The target was a PIN domain-containing protein from Bacteroidota, possibly represented by just one of its domains.

Target sequence: MAFKVFCDANFLLDLTLKRAAFSDVSIVMQAAINRDIEACTTPAILHIASYFLAKAHNSATAKAIIRALLNDVTIIDCSHATAVVAVNSAITDVEDALQYYSALAHNVDYFISGDAGLKKVALPQLPVLTAKALLPLLP

Starting nanobody (VHH), numbered sequentially along the chain: QVQLVESGGGLVQPGRSLRLSCAASGYTIRYSYLAWYRQAPGKQRELVASIYLFDITDYADSVKGRFTISRDNGKNTVYLQMNSLKPEDTAVYYCNVQVHGYWGQGTQVTVSS

Folding the sequences together gives this model.
Amino acid sequence: MAFKVFCDANFLLDLTLKRAAFSDVSIVMQAAINRDIEACTTPAILHIASYFLAKAHNSATAKAIIRALLNDVTIIDCSHATAVVAVNSAITDVEDALQYYSALAHNVDYFISGDAGLKKVALPQLPVLTAKALLPLLP
Amino acid sequence: QVQLVESGGGLVQPGRSLRLSCAASGYTIRYSYLAWYRQAPGKQRELVASIYLFDITDYADSVKGRFTISRDNGKNTVYLQMNSLKPEDTAVYYCNVQVHGYWGQGTQVTVSS
Repeated sequence: MAFKVFCDANFLLDLTLKRAAFSDVSIVMQAAINRDIEACTTPAILHIASYFLAKAHNSATAKAIIRALLNDVTIIDCSHATAVVAVNSAITDVEDALQYYSALAHNVDYFISGDAGLKKVALPQLPVLTAKALLPLLP
Repeated sequence: QVQLVESGGGLVQPGRSLRLSCAASGYTIRYSYLAWYRQAPGKQRELVASIYLFDITDYADSVKGRFTISRDNGKNTVYLQMNSLKPEDTAVYYCNVQVHGYWGQGTQVTVSS
């Protein structure tokens, strides 16, 4: 019923820092809040987001923002086996590979990213879409 | 089905306080950019205060130090605490979700001696 989406660092930062894609990512997040979709990310993405949030504000505010995000975004792990597959894949950027293959291992339906390079190497079973491109697919 | 319902307006004497509430239904405000606007008779609607994600706030110069915007995500409600009210604060006050264009019906605040 609910399909599952992966939120990268830019998605979370567009939402929490009101960056250029804010309107698109906020619509996706409303769908997750309503339980019409499932949203997930990794601890590595939270680490990246927390760094930029702390830089924009302070550590206490960043922690409060991450706490709020965890109400609506679940964490998926990256097993050792997944990491081995990721670094041996066609994806050159190791961070992208780890996130993409973690999402694949957890049956994510769409990987939300504006990274054109990642989109070019994405597998058919886990397409890479921008938040804007995902909007027509929401229930 | 998205509704924003303002309440808490009324007639008060100068120097007194009012607290406006805006209850949202059909829309969860947790990650929203929320604002209070006001419109006095014969004037254009003006931004009074905005709040984004927890306590990141901004205020019009005319209300700084007197008005405080806040939110309660558990009640899906945004507030405007208005202290030291002046006759020039007389207006209809509107709650707004800026990015999505949702507006409330407004609540009248009248400050007169």

All structures and binding effects described here were predicted by computation rather than measured.

## Mutant 1: Y31V

The first replacement put valine at binder position 31, in CDR1. The original tyrosine lay against target residues L15, M29, I33, L69 and D72 and formed hydrogen bonds with D72 and the backbone of A68. The mutant was a poorer predicted binder than the starting design, which remained the current lead. It could not be placed reliably on the target, probably because valine has neither the reach to cover this largely hydrophobic patch nor a hydroxyl for hydrogen bonding.

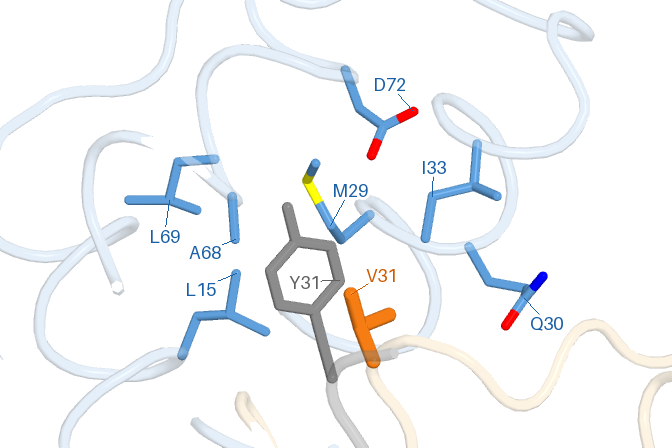
Y31V among target residues including L15, M29, I33 and D72, with the old side chain gray, the new one orange and the target's residues blue. These views use one predicted model apiece and draw its polar contacts as dashes; the text counts only contacts that most of the models share.

## Mutant 2: R30M

The neighbouring binder residue, R30, formed a salt bridge with target D72. Exchanging it for methionine was predicted to diminish binding, and the mutant was set aside. Its position on the target was uncertain. Methionine is long and flexible like arginine but uncharged, which suggested that the charge pairing mattered.

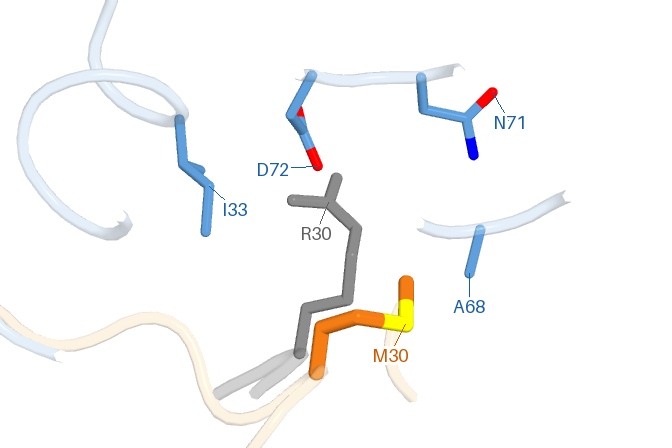
R30M beside target residues I33, A68, N71 and D72.

## Mutant 3: L53R

In CDR2, arginine replaced a leucine that rested on target T16 and I65. This mutant was a poorer predicted binder than the current lead, and no dependable model of its complex emerged. A charged group is costly to bury without a partner, and this mostly nonpolar spot probably offered none.

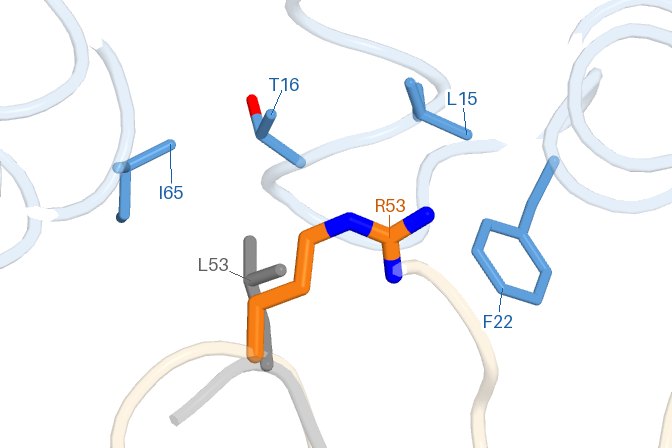
L53R with target residues L15, T16, F22 and I65.

## Mutant 4: T28E/Y33R

Two CDR1 residues were given charges together. Binder T28 had hydrogen-bonded through its backbone to target Q30 and touched I33, while binder Y33 had leaned on K18, in a target loop. The pair was predicted to diminish binding and was not retained. With no trustworthy binding geometry to inspect, neither replacement could be singled out, although arginine may have been repelled by the like charge of K18.

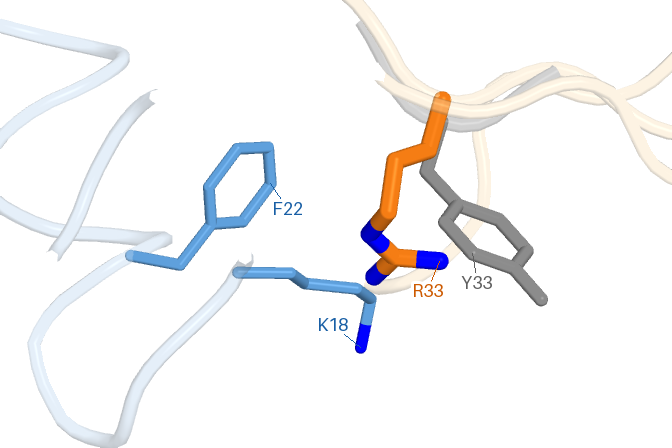
Y33R near target K18 and F22, with the mutant laid onto the earlier design's pose.

## Mutant 5: Y31N

Asparagine was tried next in place of binder Y31, the ring that spanned the target's hydrophobic patch and bonded to A68 and D72. The result was a poorer predicted binder whose placement was again unresolved. Asparagine can form hydrogen bonds, but it is short and offers little nonpolar surface. Its outcome and that of valine both pointed to a need for a large side chain.

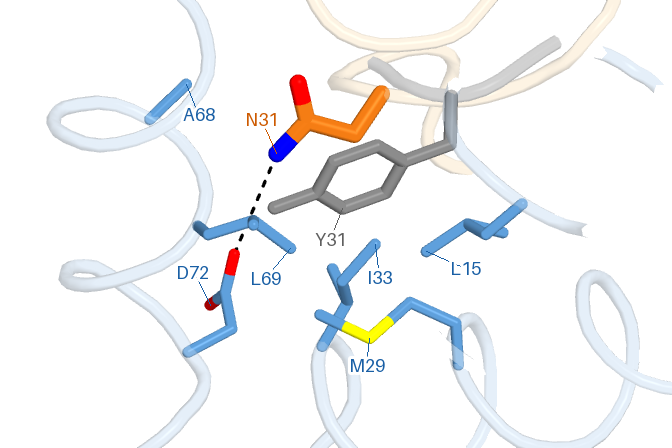
Y31N among target residues L15, M29, I33, A68, L69 and D72.

## Mutant 6: Y33D

Here binder Y33, which lay against target K18, became aspartate. The replacement was predicted to diminish binding and was dropped. The model did not settle on a convincing complex, so there was no evidence of a salt bridge to the lysine. A broad ring lying along the lysine's hydrocarbon chain may have been worth more than a complementary charge on a short side chain.

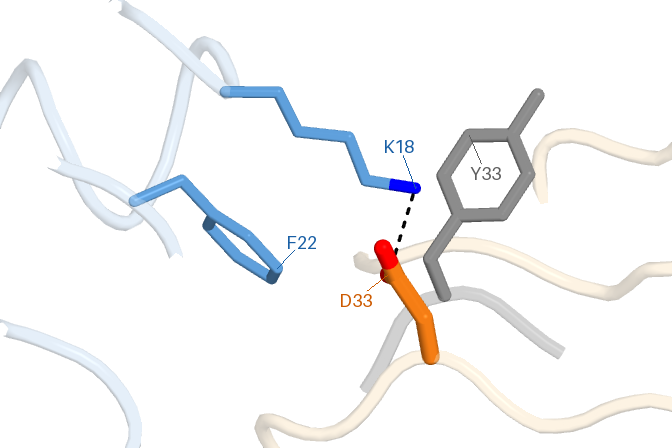
Y33D next to target K18 and F22.

## Mutant 7: Y27N/Y52S

Two binder tyrosines gave way to small polar residues. Y27, in CDR1, had touched target Q30, while Y52, in CDR2, had contacted T16, K18 and F22 and hydrogen-bonded to the backbone of L15. The double mutant was a poorer predicted binder than the current lead and lacked a well-defined orientation on the target. Loss of aromatic surface was a plausible cause, but the two sites could not be judged separately.

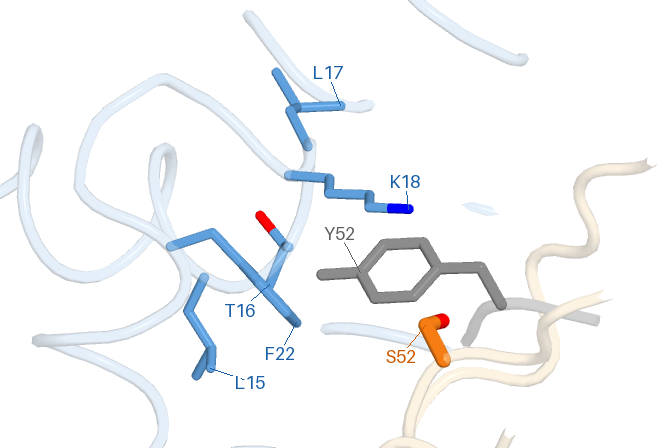
Y52S with target residues L15, T16, L17, K18 and F22.

## Mutant 8: R30P

Proline replaced binder R30, the salt-bridge partner of target D72. This was predicted to diminish binding, leaving the current lead unchanged, and the arrangement of the complex was doubtful. Like methionine, proline could not pair with the aspartate, and its rigid backbone may also have distorted CDR1.

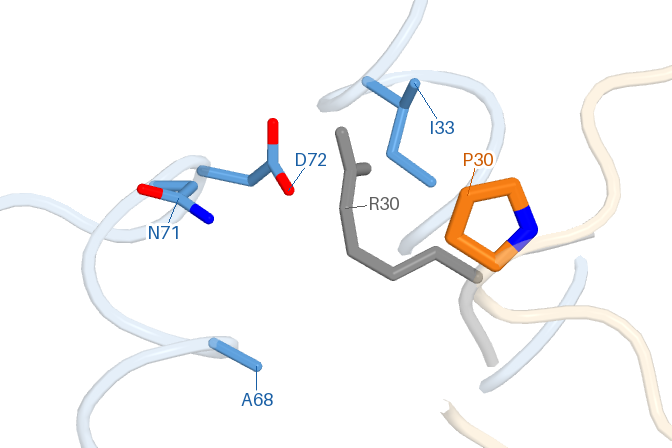
R30P near target residues I33, A68, N71 and D72.

## Mutant 9: Y52N/L53F

This mutant altered adjacent CDR2 residues: Y52, which met target L15, T16, K18 and F22, and L53, which met T16 and I65. It proved a poorer predicted binder and was not kept. No reliable contacts could be read from its model. Asparagine may have left a gap at position 52, or phenylalanine may have crowded the space that leucine occupied, and the paired replacements did not distinguish these explanations.

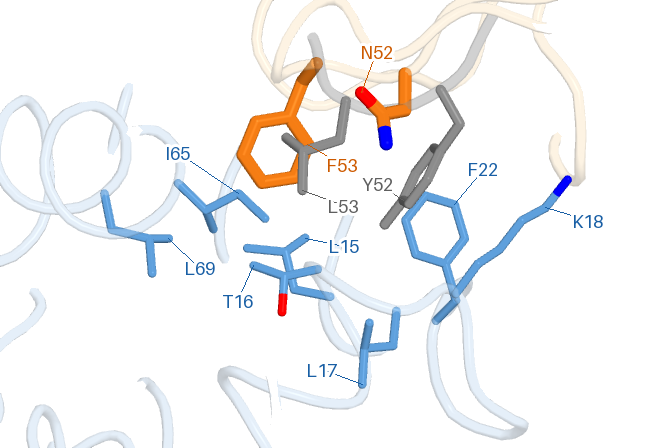
Y52N/L53F with target residues including T16, K18, F22 and I65.

## Mutant 10: Y52F/F54V

Binder Y52 lost only its hydroxyl, while F54, which had covered target A64, I65 and A68, was shortened to valine. Together the replacements were predicted to boost binding, and this mutant became the current lead.

F52 still contacted target T16, K18 and F22 but made no hydrogen bond to L15, and V54 retained A64 and I65 without reaching A68. Contacts were only lost, so they did not explain the gain, nor could it be assigned to either replacement. The result did suggest that the hydrogen bond was dispensable when position 52 kept its ring.

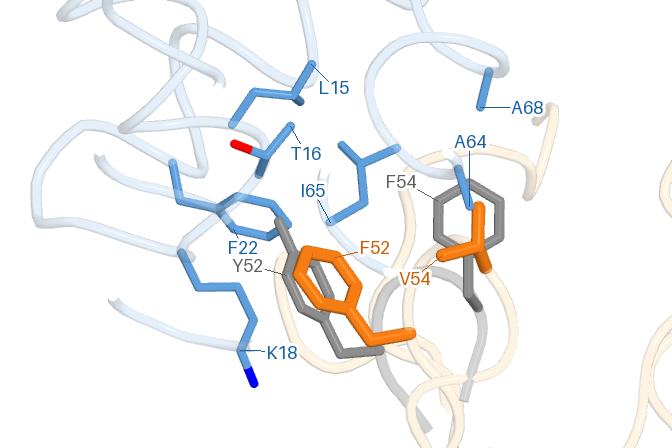
Y52F/F54V with target residues including T16, K18, F22, A64 and I65.

## Mutant 11: Y33F

On this new background, the hydroxyl was removed from binder Y33, the residue resting on target K18. Predicted binding was essentially unchanged, and the current lead stood. F33 touched target F22 as well as K18, but the backbone hydrogen bond from binder T28 to target Q30 disappeared. These effects may have offset each other, and the hydroxyl itself appeared to contribute little.

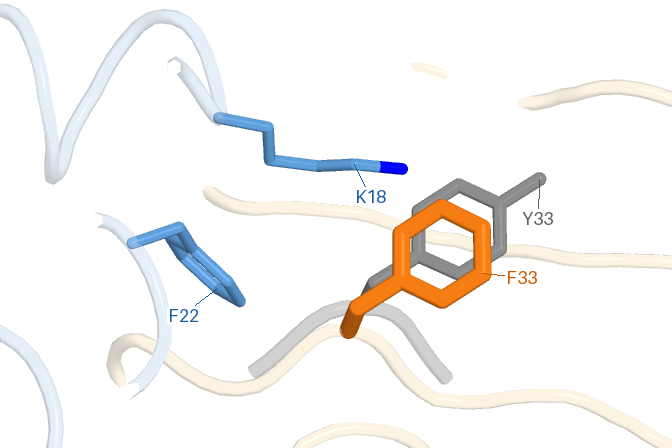
Y33F beside target K18 and F22.

## Mutant 12: R30E

In the current lead, binder R30 touched target I33 in addition to pairing with D72. Reversing its charge with glutamate gave a far poorer predicted binder, which was discarded. No credible bound arrangement was found. Methionine and proline had removed the attraction to D72, whereas glutamate probably added repulsion, consistent with its larger penalty.

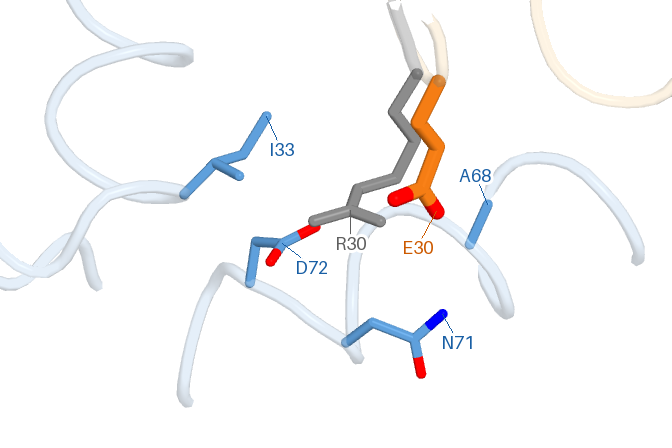
R30E alongside target residues I33, A68, N71 and D72.

## Mutant 13: Y27W

Binder Y27, which lay against target Q30, was enlarged to tryptophan. This replacement was predicted to boost binding greatly and was carried forward with Y52F/F54V. W27 still rested on Q30, and binder H100, in CDR3, gained a contact with target F22. The broader indole ring may have covered the target's helical surface more fully, though so modest a change in contacts did not account for the size of the effect.

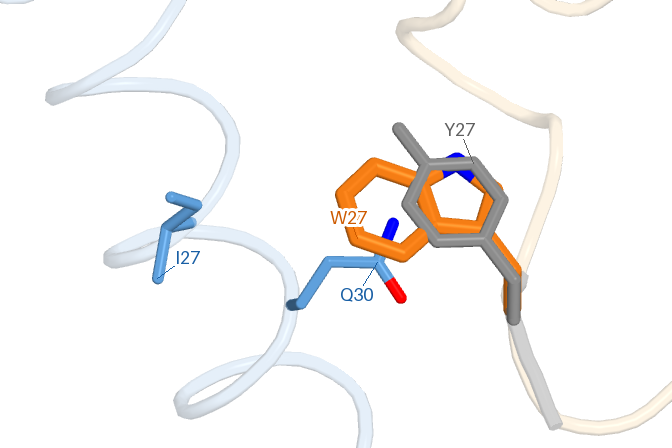
Binder replacement Y27W against target I27 and Q30.

## Mutant 14: T28N

Asparagine then replaced binder T28, which touched target I33 and bonded through its backbone to Q30. The mutant was a better predicted binder and took over as the current lead.

N28 preserved both interactions. Nearby, binder W27 gained a contact with target S26, while in CDR3, V99 moved off target S23 and H100 off F22. Asparagine may have favoured a slightly different loop conformation, but the contacts gave no clear reason for the improvement.

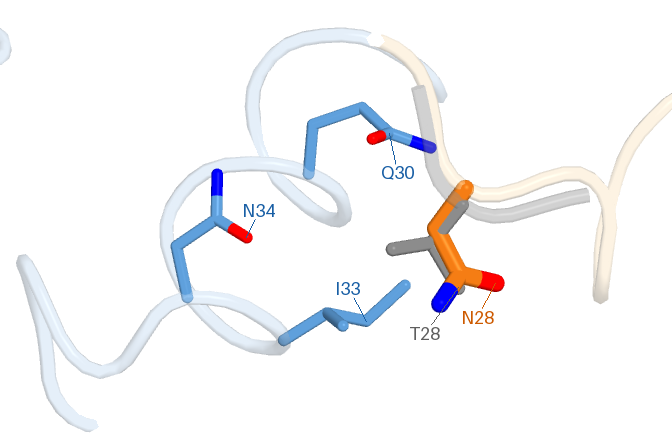
T28N with target residues Q30, I33 and N34.

## Mutant 15: Y33W

Tryptophan was introduced at binder position 33, where tyrosine had contacted target K18. It was predicted to boost binding and was incorporated into the current lead.

W33 lay against both K18 and F22 of the target. Binder V99 regained target S23, and H100 returned to F22 and formed a hydrogen bond to the backbone of S23. Meanwhile, binder W27 lost target S26, and binder I56 lost target H57. Phenylalanine had also reached F22 without a net benefit, so the advantage probably came from the larger ring or from the accompanying adjustment of CDR3.

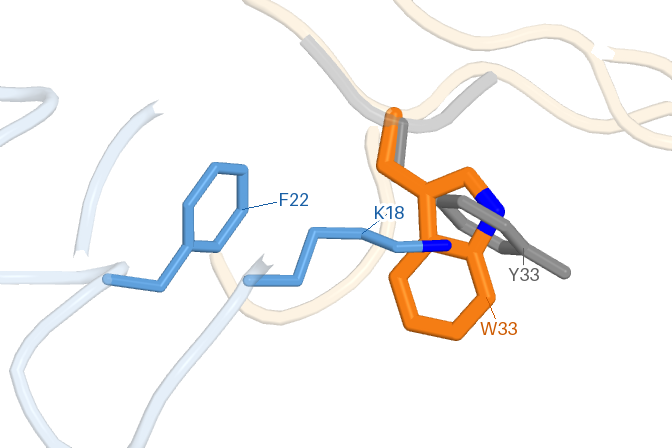
Y33W against target K18 and F22.

## Mutant 16: Y31Q

Glutamine was substituted for binder Y31, which still lay on target L15, M29, I33, L69 and D72 and hydrogen-bonded to A68 and D72. The mutant was a poorer predicted binder than the current lead and was not adopted.

Q31 kept the hydrogen bonds but none of the tyrosine's packing. Elsewhere, binder W27 lost target I27, R30 lost I33, and H100 exchanged its contact with F22 for one with I27 and a hydrogen bond to S26. Taken with the valine and asparagine mutants, this implied that hydrogen bonding could not substitute for the ring's coverage of the hydrophobic patch.

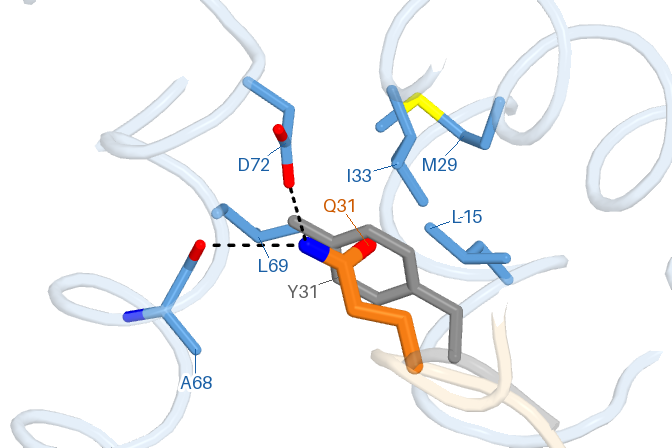
Y31Q among target residues L15, M29, I33, A68, L69 and D72.

The best design overall was mutant 15, which carried Y27W/T28N/Y33W/Y52F/F54V. It was a far better predicted binder than the starting nanobody, and its interface was modelled with confidence.

Final sequence: QVQLVESGGGLVQPGRSLRLSCAASGWNIRYSWLAWYRQAPGKQRELVASIFLVDITDYADSVKGRFTISRDNGKNTVYLQMNSLKPEDTAVYYCNVQVHGYWGQGTQVTVSS

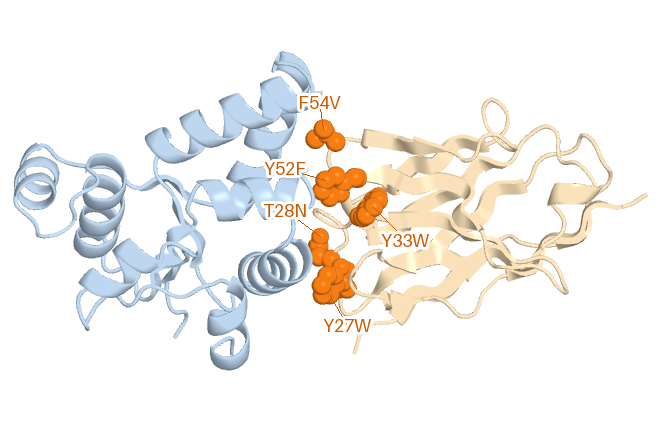
The whole final complex, with the target pale blue, the binder pale orange and the side chains that differ from the start as orange spheres.

On this mostly helical site, the predictions favoured an interface built around CDR1. Binder position 31 was best served by tyrosine, which covered target L15, M29, I33 and L69 while hydrogen-bonding to A68 and D72, and position 30 by a positive charge facing D72. Tryptophan was preferred at position 27, against target I27 and Q30, and at position 33, against K18 and F22. Asparagine suited position 28, whose backbone bonded to Q30.

In CDR2, the favoured combination was an aromatic ring at position 52, leucine at 53 and valine at 54, covering target T16, K18, F22, A64 and I65, although the replacements at 52 and 54 were never tested alone. Binder V99 and H100 completed the interface at target F22 and S23 but were not varied.

The predictions argued against smaller side chains at binder position 31, a neutral or especially an acidic residue at 30, aspartate at 33 and arginine at 53. Small polar residues at 27 and 52, glutamate at 28, arginine at 33 and phenylalanine at 53 were disfavoured only in combination with another replacement, so the case against each was less certain.